Nanobody changes at a YhcH/YjgK/YiaL family protein, round by round

The target is a YhcH/YjgK/YiaL family protein from Eubacteriales; the sequence shown may be one domain of it.

Target sequence: MLTTSLNLAPKYDYLAEKFQKAYAFLRRDDLAQLETGSHPIDGEDVVANVQRYTTMPKEQARFESHDRFFDIQFMVEGEELFGYVPRDLVSSEPYDAQNDMTFHAEPENPLAASYILLKKGDLAIVPPEDAHKPRCAAGEPKPVVKIVVKVRV

The site combines strand residues (S38, N49 to T54, K150) with loops that supply M56, R62, E64, E93, D96, Q98, N99, M101, F103 and R135. It therefore offers greasy patches, charges of both signs and exposed strand backbone. The binder is a nanobody, whose three CDR loops do most of the touching. Both chains are numbered sequentially from their first residue.

Starting nanobody: QVQLQESGGGLVQAGGSLRLSCAASGTDFDYSSFGWYRQAPGKERELVAGINYNFDTEYADSVKGRFTISRDNAKNTVYLQMNSLKPEDTAVYYCAVRSRGPFGSSGGKVYWGQGTQVTVSS

Here is the predicted structure of the unmutated complex.
């Protein structure tokens, strides 16, 4: 989830073109028919990952972060609870450079994490500085179709 | 017990297509990363394609644009769609999984399937 101070906001200005390419892709009328997996938008710099999974109880889902990409997490079908916490507030497992992946512990203070319901048409933008927790059921576990557009920092 | 069962191999003419499947059990599929590897006679086993639990993919240079890895978490199955096959693609293809354990565990152990033969005739 993108939140920032005014002093840090210009850090993201250089991404405007890449984000426009991501948003153009997400306006397509055929998103629900796309095959699961990677769909390049601009080489390796902007890549859509089409995901299909069943949500799980939020206690079973994990916080994660990415060092080299922003996530634009867009709900095509279904819904999930989407957790957020600044990554410097949680302990980290070792970085997996091959997959650009770090898992994080739950925060000691439960109020440090925020959860938002993402429904069809909603999105979250997650910078490398934030840990996010997708896949959480908003009730019973249910299927979702989600597109995560990876935008290189 | 982690088990990986490959299927979909066989004999195909050059230029043809095959779709490999890997059914996984005994692992936390939703948080596991998978790979397809291949081993031709007299060569070392090499990564062909990988997909992590966030659906990020990677490919060997020799298969980029021809092969597509995907996963269906609802069916606990990973796929390799192989198009425009060449005789050089002839090998035994293996599915592999790496699970990430609970927070604080060491890196995940890699488990292998038994392999499925792919033979591409000229």
């Amino acid at each position: 989830m993108l939140t920032t101070s005014l002093n840090l906001a210009p850090k993201y200005d250089y991404l405007a073109e890449k984000f426009q390419k991501a948003y153009a892709f997400l306006r397509r009328d055929d998103l629900a028919q796309l095959e699961t997996g990677s769909h390049p938008i601009d080489g390796e710099d902007v890549v859509a990952n089409v995901q299909r999974y069943t949500t799980m109880p939020k206690e079973q889902a994990r916080f994660e972060s990415h060092d080299r990409f922003f996530d634009i997490q867009f709900m095509v079908e279904g819904e999930e609870l989407f957790g957020y916490v600044p990554r410097d507030l949680v302990s980290s497992e070792p970085y997996d450079a091959q997959n650009d992946m770090t898992f994080h512990a739950e925060p000691e203070n439960p109020l440090a994490a925020s959860y938002i319901l993402l429904k069809k048409g909603d999105l979250a933008i997650v910078p490398p500085e934030d840990a996010h927790k997708p896949r959480c059921a908003a009730g019973e576990p249910k299927p979702v179709v989600k597109i995560v557009v990876k935008v290189r920092v | 017990q982690v088990q990986l069962q490959e299927s979909g191999g066989g004999l195909v003419q050059a230029g043809g297509s095959l779709r490999l499947s890997c059914a996984a059990s005994g692992t936390d599929f939703d948080y596991s990363s998978f790979g397809w590897y291949r081993q031709a006679p007299g060569k070392e086993r090499e990564l062909v394609a990988g997909i992590n639990y966030n659906f990020d993919t990677e490919y060997a240079d020799s298969v980029k644009g021809r092969f597509t890895i995907s996963r269906d978490n609802a069916k606990n199955t990973v796929y390799l769609q192989m198009n425009s096959l060449k005789p050089e693609d002839t090998a035994v293809y293996y599915c592999a999984v790496r699970s990430r354990g609970p927070f604080g565990s060491s890196g995940g152990k890699v488990y292998w399937g038994q392999g499925t033969q792919v033979t591409v005739s000229s």

In the starting model, CDR1 and CDR2 cover most of the site, and CDR3 reaches the target's R62 and F103. Each round changes the incumbent, the best design so far. All structures and binding effects here are computed predictions, not measurements, and whether any design really binds is unknown.

1. Q: Y53R + F55L alters two CDR2 aromatics. Y53 packs on the target's M101 and F103, and its backbone hydrogen-bonds to R135; F55 packs on the target's T36 and Q51. What should follow?
A: The predicted effect is negative, and the starting design remains the incumbent. The model no longer settles on a trustworthy placement for either new residue. R53 brings positive charge near the target's R135, which may be unfavorable, but the pair leaves the blame unassigned.

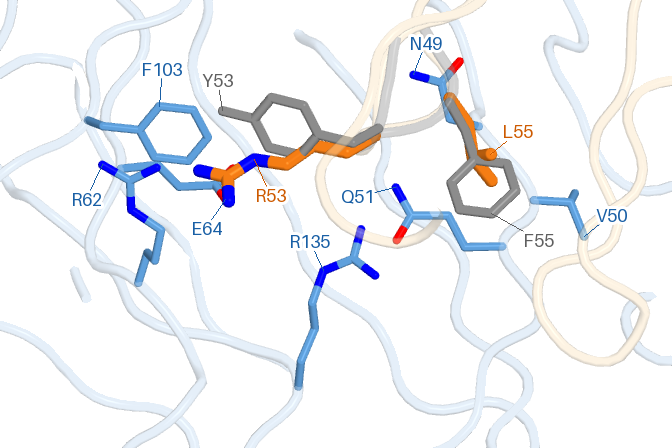
Y53R and F55L near the target's Q51, E64, F103 and R135, with old side chains gray, new ones orange and target residues blue. In every panel, a dashed line is a polar contact in that particular model; some don't hold up in repeat predictions, and the text doesn't count them.

2. Q: N52T + P102R touches CDR2 and CDR3. N52 packs on the target's N99, while P102 only grazes R62 and E93. Does the pair help?
A: The modelled interface improves, so T52 and R102 join the incumbent. R102 packs on the target's Q98 and hydrogen-bonds to N99, while T52 keeps only a slight touch on N99. The whole pose also shifts: the D56 hydrogen bond moves from the target's N49 to S38. A long, polar arginine plausibly suits this polar loop, though the two changes are not separated.

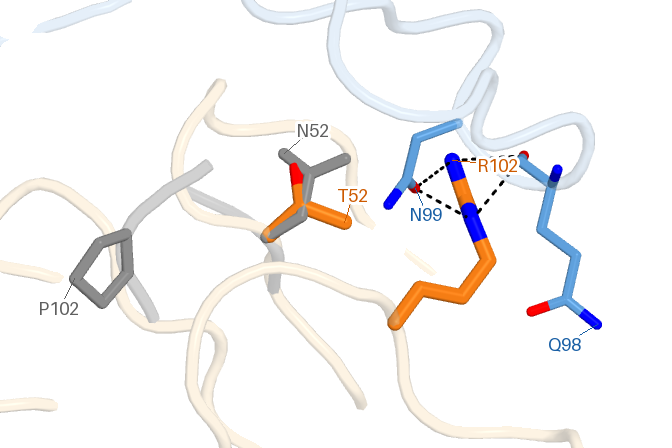
P102R and N52T beside the target's Q98 and N99.

3. Q: D30E + Y31H falls in CDR1. D30 packs on the target's M56, with a backbone hydrogen bond to R135; Y31 packs on M56, R62 and F103, and its side chain hydrogen-bonds to the backbone of R62. Can the new pair hold this corner?
A: It is expected to be a much weaker binder, and the incumbent stands. Neither new residue has a reliable modelled position. Since D30E keeps the charge, the loss of tyrosine's larger ring is the likelier problem, but that is an inference from a joint change.

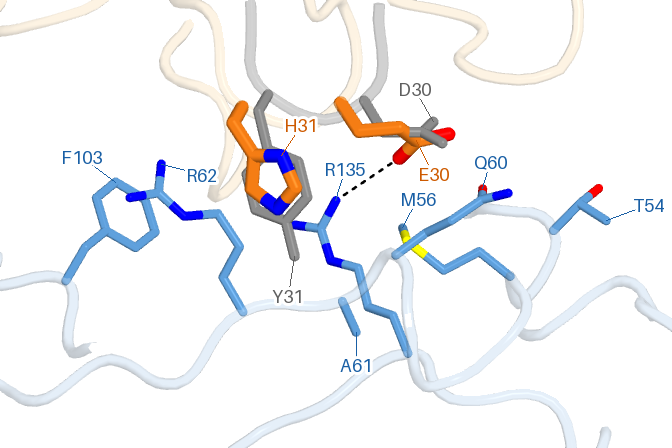
Y31H and D30E near the target's M56, R62, F103 and R135.

4. Q: N54D + R100P + G104K spans CDR2 and CDR3. N54 makes a backbone hydrogen bond to the target's Q51 and another hydrogen bond to R135. R100 forms a salt bridge with E93 and packs on F103, though it lies near the like-charged R62. G104 has no lasting contact. What is the net effect?
A: The triple change is predicted to impair binding and is not kept. P100 still packs on the target's F103 but cannot form the salt bridge, a probable cost. D54 keeps its backbone bond to Q51 but sits near the like-charged E64, and K104 finds no partner. Three changes at once leave their shares unknown.

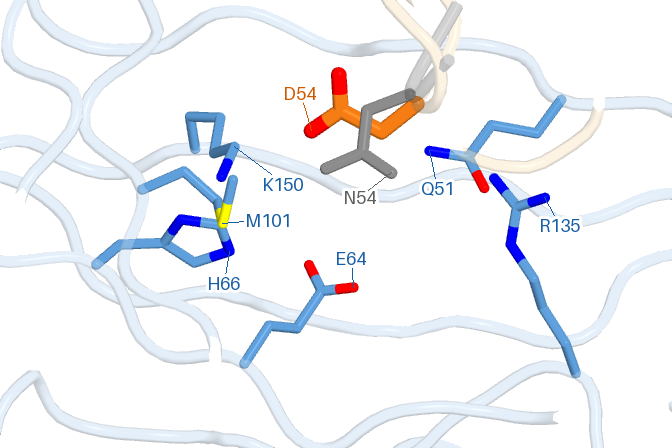
N54D near the target's Q51, E64, R135 and K150.

5. Q: N54D now comes alone, starting from the same N54 contacts with the target's Q51 and R135. How much does it matter by itself?
A: The predicted effect is roughly neutral, and the incumbent keeps N54. D54 loses the bond to the target's R135 but adds a hydrogen bond to Q51, while E64 remains an awkward like-charged neighbor. Elsewhere, T57 gains a backbone bond to S38, and F55 loses its own to N49. Gains and losses appear to offset one another.

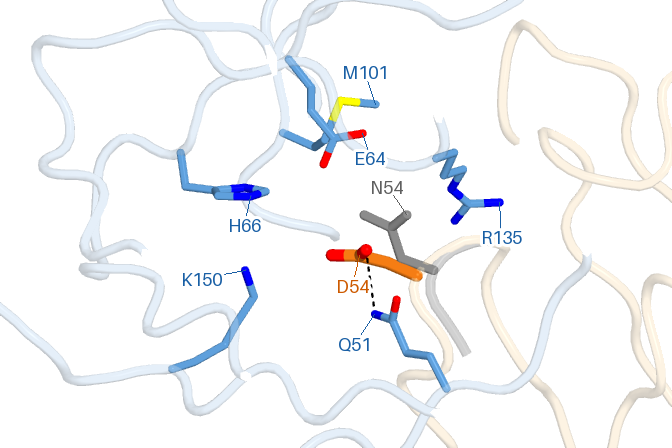
N54D near the target's Q51, E64, R135 and K150.

6. Q: G104K also comes alone. G104, in CDR3, has no steady contact with the target. Is the position free to change?
A: The change is expected to hurt, so G104 stays. K104 makes no steady contact either. Backbone hydrogen bonds from F55 to the target's N49 and from G101 to N99 disappear, while D56 bonds to N49 instead of S38. The contacts do not show why a lysine here would cause this.

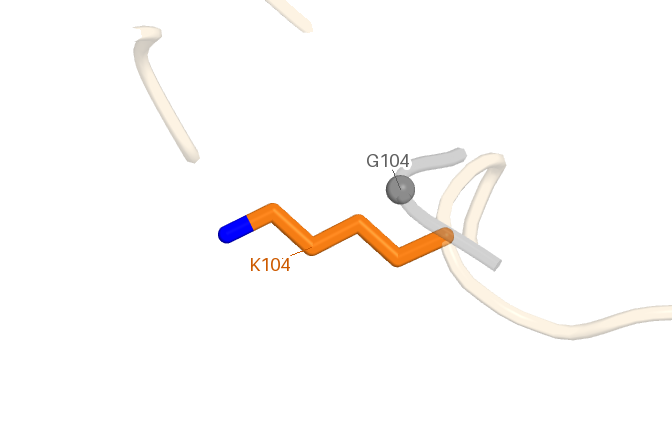
G104K, with no target residue close enough to be drawn.

7. Q: Y31M + Y53Q + F55G replaces three aromatics. Y31 packs on the target's M56, R62 and F103 and bonds to the backbone of R62; Y53 packs on M101 and F103; F55 packs on T36, Q51, R52 and Y53. Can the interface do without these rings?
A: The modelled interface deteriorates badly, and the incumbent is unchanged. None of the three replacements is placed with confidence. Losing so much aromatic surface at once is a likely cause, although no single position can be blamed.

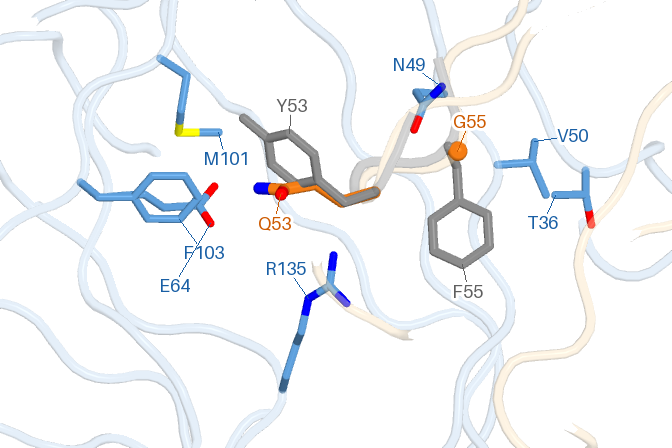
F55G and Y53Q near the target's T36, N49, M101, F103 and R135.

8. Q: D30F + T57S pairs CDR1 with CDR2. D30 packs on the target's M56 and makes a backbone hydrogen bond to R135; T57 lies lightly against G37 and S38. Would a greasy ring at position 30 be welcome?
A: This pair is predicted to impair binding severely, and it is dropped. The binding pose becomes unreliable at both positions. D30F is the more drastic change, swapping a negative charge for a hydrophobic ring, but the earlier contacts do not explain so large a loss.

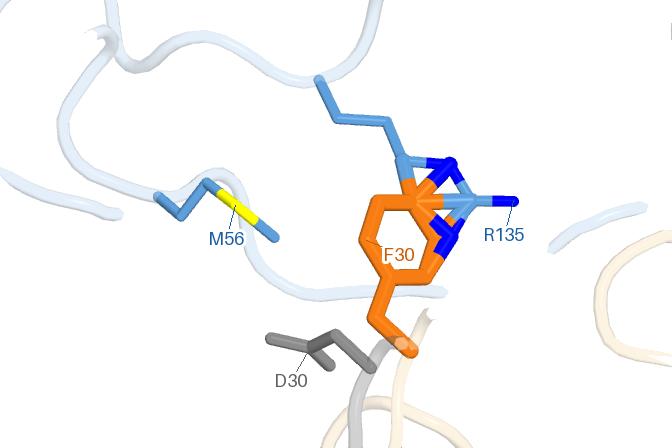
D30F near the target's M56 and R135.

9. Q: N54D + F55Y + G108P combines two CDR2 changes with one in CDR3. N54 bonds to the target's Q51 and R135; F55 packs on T36, Q51, R52 and Y53, with a backbone bond to N49; G108 has no steady contact. What does the set do?
A: It is expected to be a stronger binder, and D54, Y55 and P108 are carried forward. Y55 still packs on the target's T36 and Q51, and its side chain now hydrogen-bonds to the backbone of R52. D54 makes backbone bonds to N49 and Q51, and P108 touches nothing steadily. Tyrosine's added polar group plausibly helps, but the set is not separated; N54D alone was about neutral.

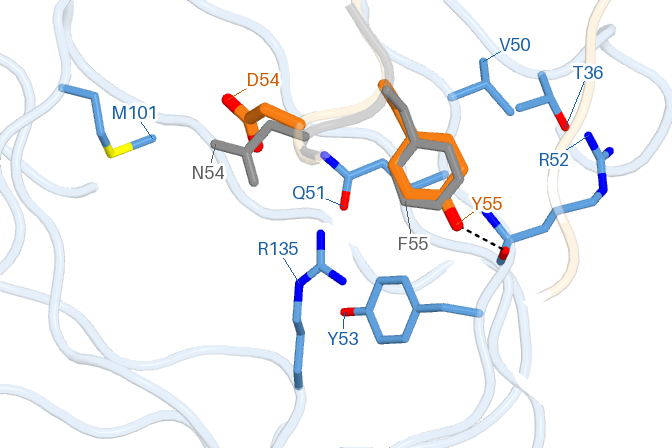
F55Y and N54D near the target's T36, Q51, R52 and R135.

10. Q: D56A trims a CDR2 side chain that hydrogen-bonds to the target's S38. Is that bond worth keeping?
A: The predicted effect is negative, and D56 stays. A56 merely brushes the target's S38 and N49. Y31 regains packing on M56 and A61, and R98 gains a salt bridge with D96, yet the design still ranks lower. Alanine's side chain cannot hydrogen-bond, which probably accounts for some of the loss.

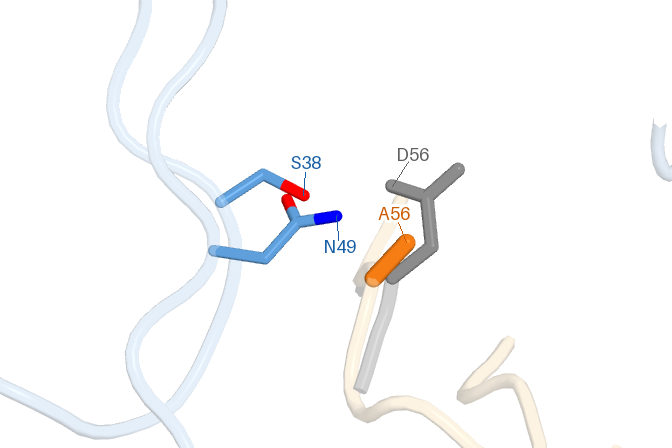
D56A beside the target's S38 and N49.

11. Q: Y55F + R100P changes CDR2 and CDR3. Y55 packs on the target's T36 and Q51 and bonds to the backbone of R52; R100 pairs with E93 and packs on F103. What if only the packing survives?
A: The modelled interface deteriorates, and both changes are rejected. F55 keeps its packing on the target's T36 and Q51, and P100 keeps F103, but the bond to R52 and the salt bridge with E93 are gone. Those polar losses likely matter; which matters more is unresolved.

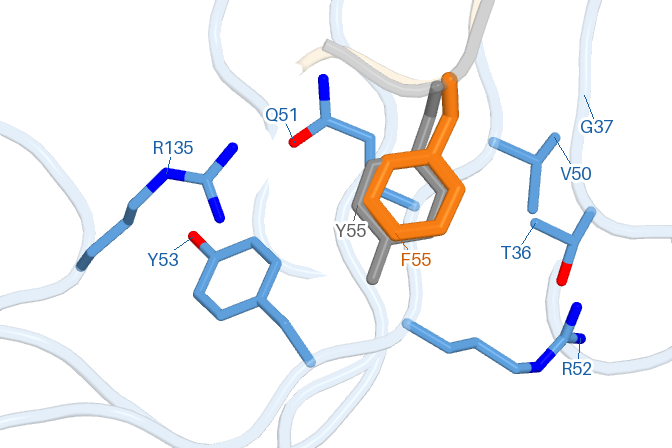
Y55F near the target's T36, Q51, R52 and R135.

12. Q: Y31N + Y55I removes an aromatic from CDR1 and another from CDR2. Y31 packs on the target's R62 and F103 and bonds to the backbone of R62; Y55 packs on T36 and Q51 and bonds to the backbone of R52. Will a small polar residue and a greasy one serve?
A: The pair is expected to hurt greatly, so both tyrosines remain. The model gives no dependable position for N31 or I55. Each replacement lacks the aromatic ring, a plausible shared weakness, but the two effects are not isolated.

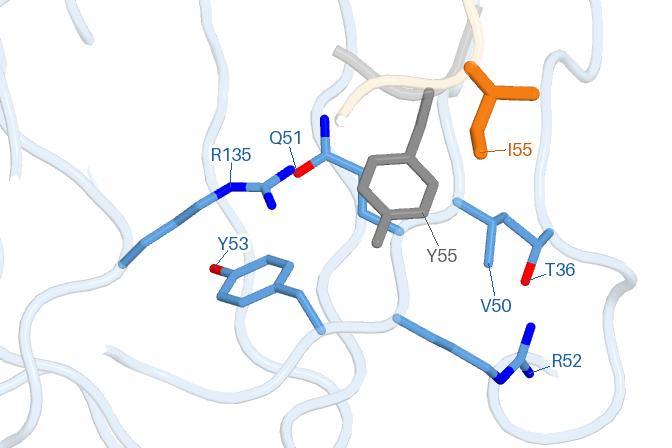
Y55I near the target's T36, Q51, R52 and R135.

13. Q: Y55D tests the same CDR2 position singly, against the same contacts with the target's T36, Q51 and R52. Can a small acid replace the tyrosine?
A: No: it is predicted to be a far weaker binder, and Y55 is retained. The pose is no longer credible. With nothing else changed, the loss belongs to this substitution, probably because aspartate swaps the aromatic ring for a small charged group.

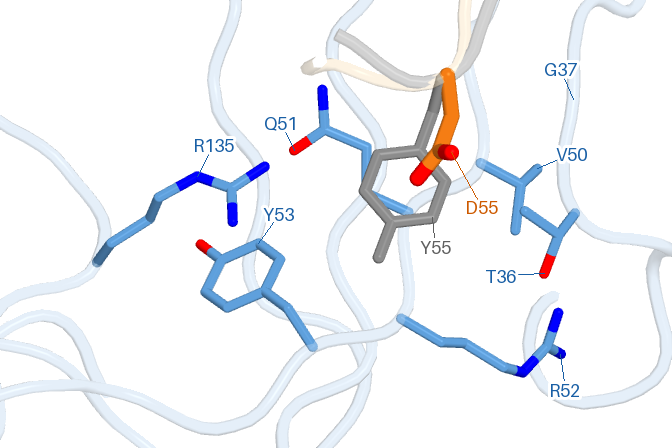
Y55D near the target's T36, Q51, R52 and R135.

14. Q: F103G removes a large CDR3 side chain. The binder's F103 packed on the target's A105 in the starting model but has no steady contact in the incumbent. Is anything lost with it?
A: The change is predicted to improve binding, and G103 enters the incumbent. Its backbone now hydrogen-bonds to the target's E93. Y31 also regains packing on M56 and A61 and adds R135, although Y53 loses its packing on the target's F103. Glycine's small size may make room for the closer backbone contact.

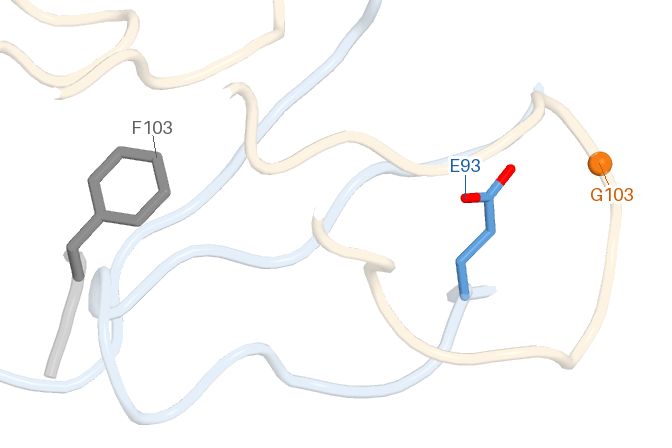
F103G beside the target's E93.

15. Q: D30N + Y31H + R98Y alters CDR1 and CDR3. D30 packs on the target's M56; Y31 packs on M56, A61, R62, F103 and R135 and bonds to the backbone of R62; R98 forms a salt bridge with D96 and also packs on and bonds to Q98. What happens when all three change?
A: The predicted effect is strongly negative, and the incumbent holds. No convincing placement remains for the new residues. Tyrosine at 98 cannot supply arginine's positive charge to D96, one likely cost among three tangled changes.

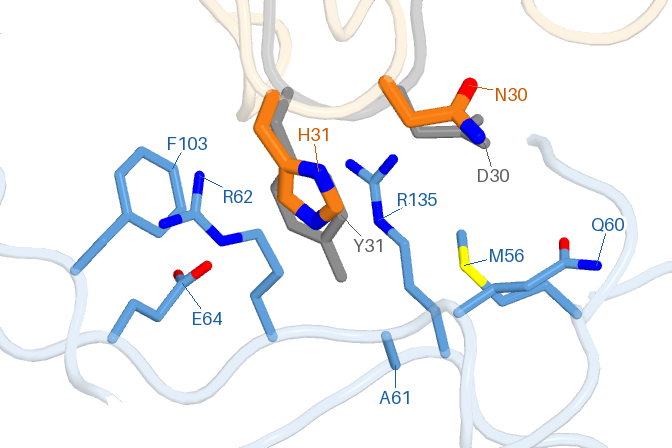
Y31H and D30N near the target's M56, R62, F103 and R135.

16. Q: R98H + S105T stays within CDR3. R98 has the same contacts with the target's D96 and Q98; S105 just grazes P94. Can histidine take over?
A: It is expected to be a much weaker binder, and neither change is kept. H98 has no steady contact, while T105 grazes the target's P94 much as serine did. Histidine is shorter than arginine and usually uncharged at neutral pH, which probably explains the lost salt bridge, though S105T came along too.

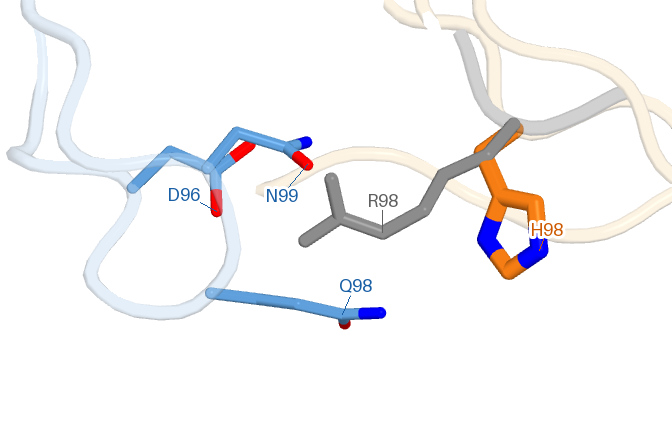
R98H near the target's D96, Q98 and N99.

The best design overall is the incumbent from round 14, carrying N52T, N54D, F55Y, P102R, F103G and G108P. It is predicted to be a far stronger binder than the start.

Final nanobody: QVQLQESGGGLVQAGGSLRLSCAASGTDFDYSSFGWYRQAPGKERELVAGITYDYDTEYADSVKGRFTISRDNAKNTVYLQMNSLKPEDTAVYYCAVRSRGRGGSSGPKVYWGQGTQVTVSS

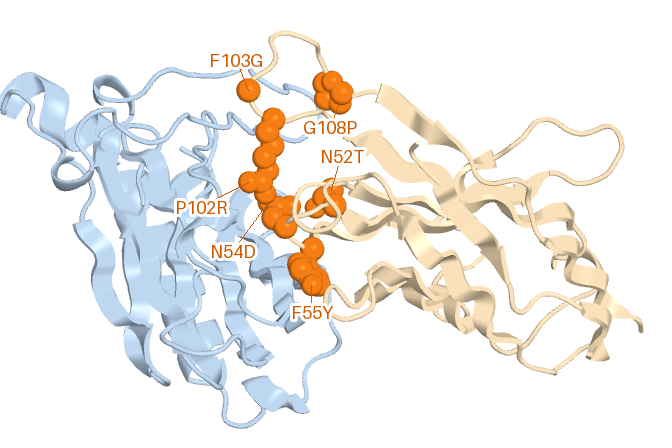
The whole final complex, with the target pale blue, the binder pale orange and the side chains that differ from the start as orange spheres.

What does this target want from a binder? The predictions favor aromatic residues at 31, 53 and 55. Tyrosine at 55 has the firmest support: aspartate alone fails badly there, and every nonaromatic tried does poorly, some only in company. Phenylalanine keeps the packing but lacks the bond to the target's R52 backbone. Positions 31 and 53 changed only alongside others, so their case is strong but not isolated.

Polar partners matter too. Aspartate at 56 suits the target's S38, and its removal alone is predicted to hurt. Arginine at 98 and 100 suits the acidic D96 and E93, and arginine at 102 seems to suit the polar loop, though none of these was tested alone. D30 is best left in place, with the same caution, while 54 tolerates asparagine or aspartate.

In CDR3, the predictions favor glycine at 103 over an idle phenylalanine, and glycine at 104 over lysine, for reasons the contacts leave open. What to avoid, then, is stripping rings from CDR1 and CDR2, giving up charges that face the target's acids, and assuming that a residue without contacts is free to change.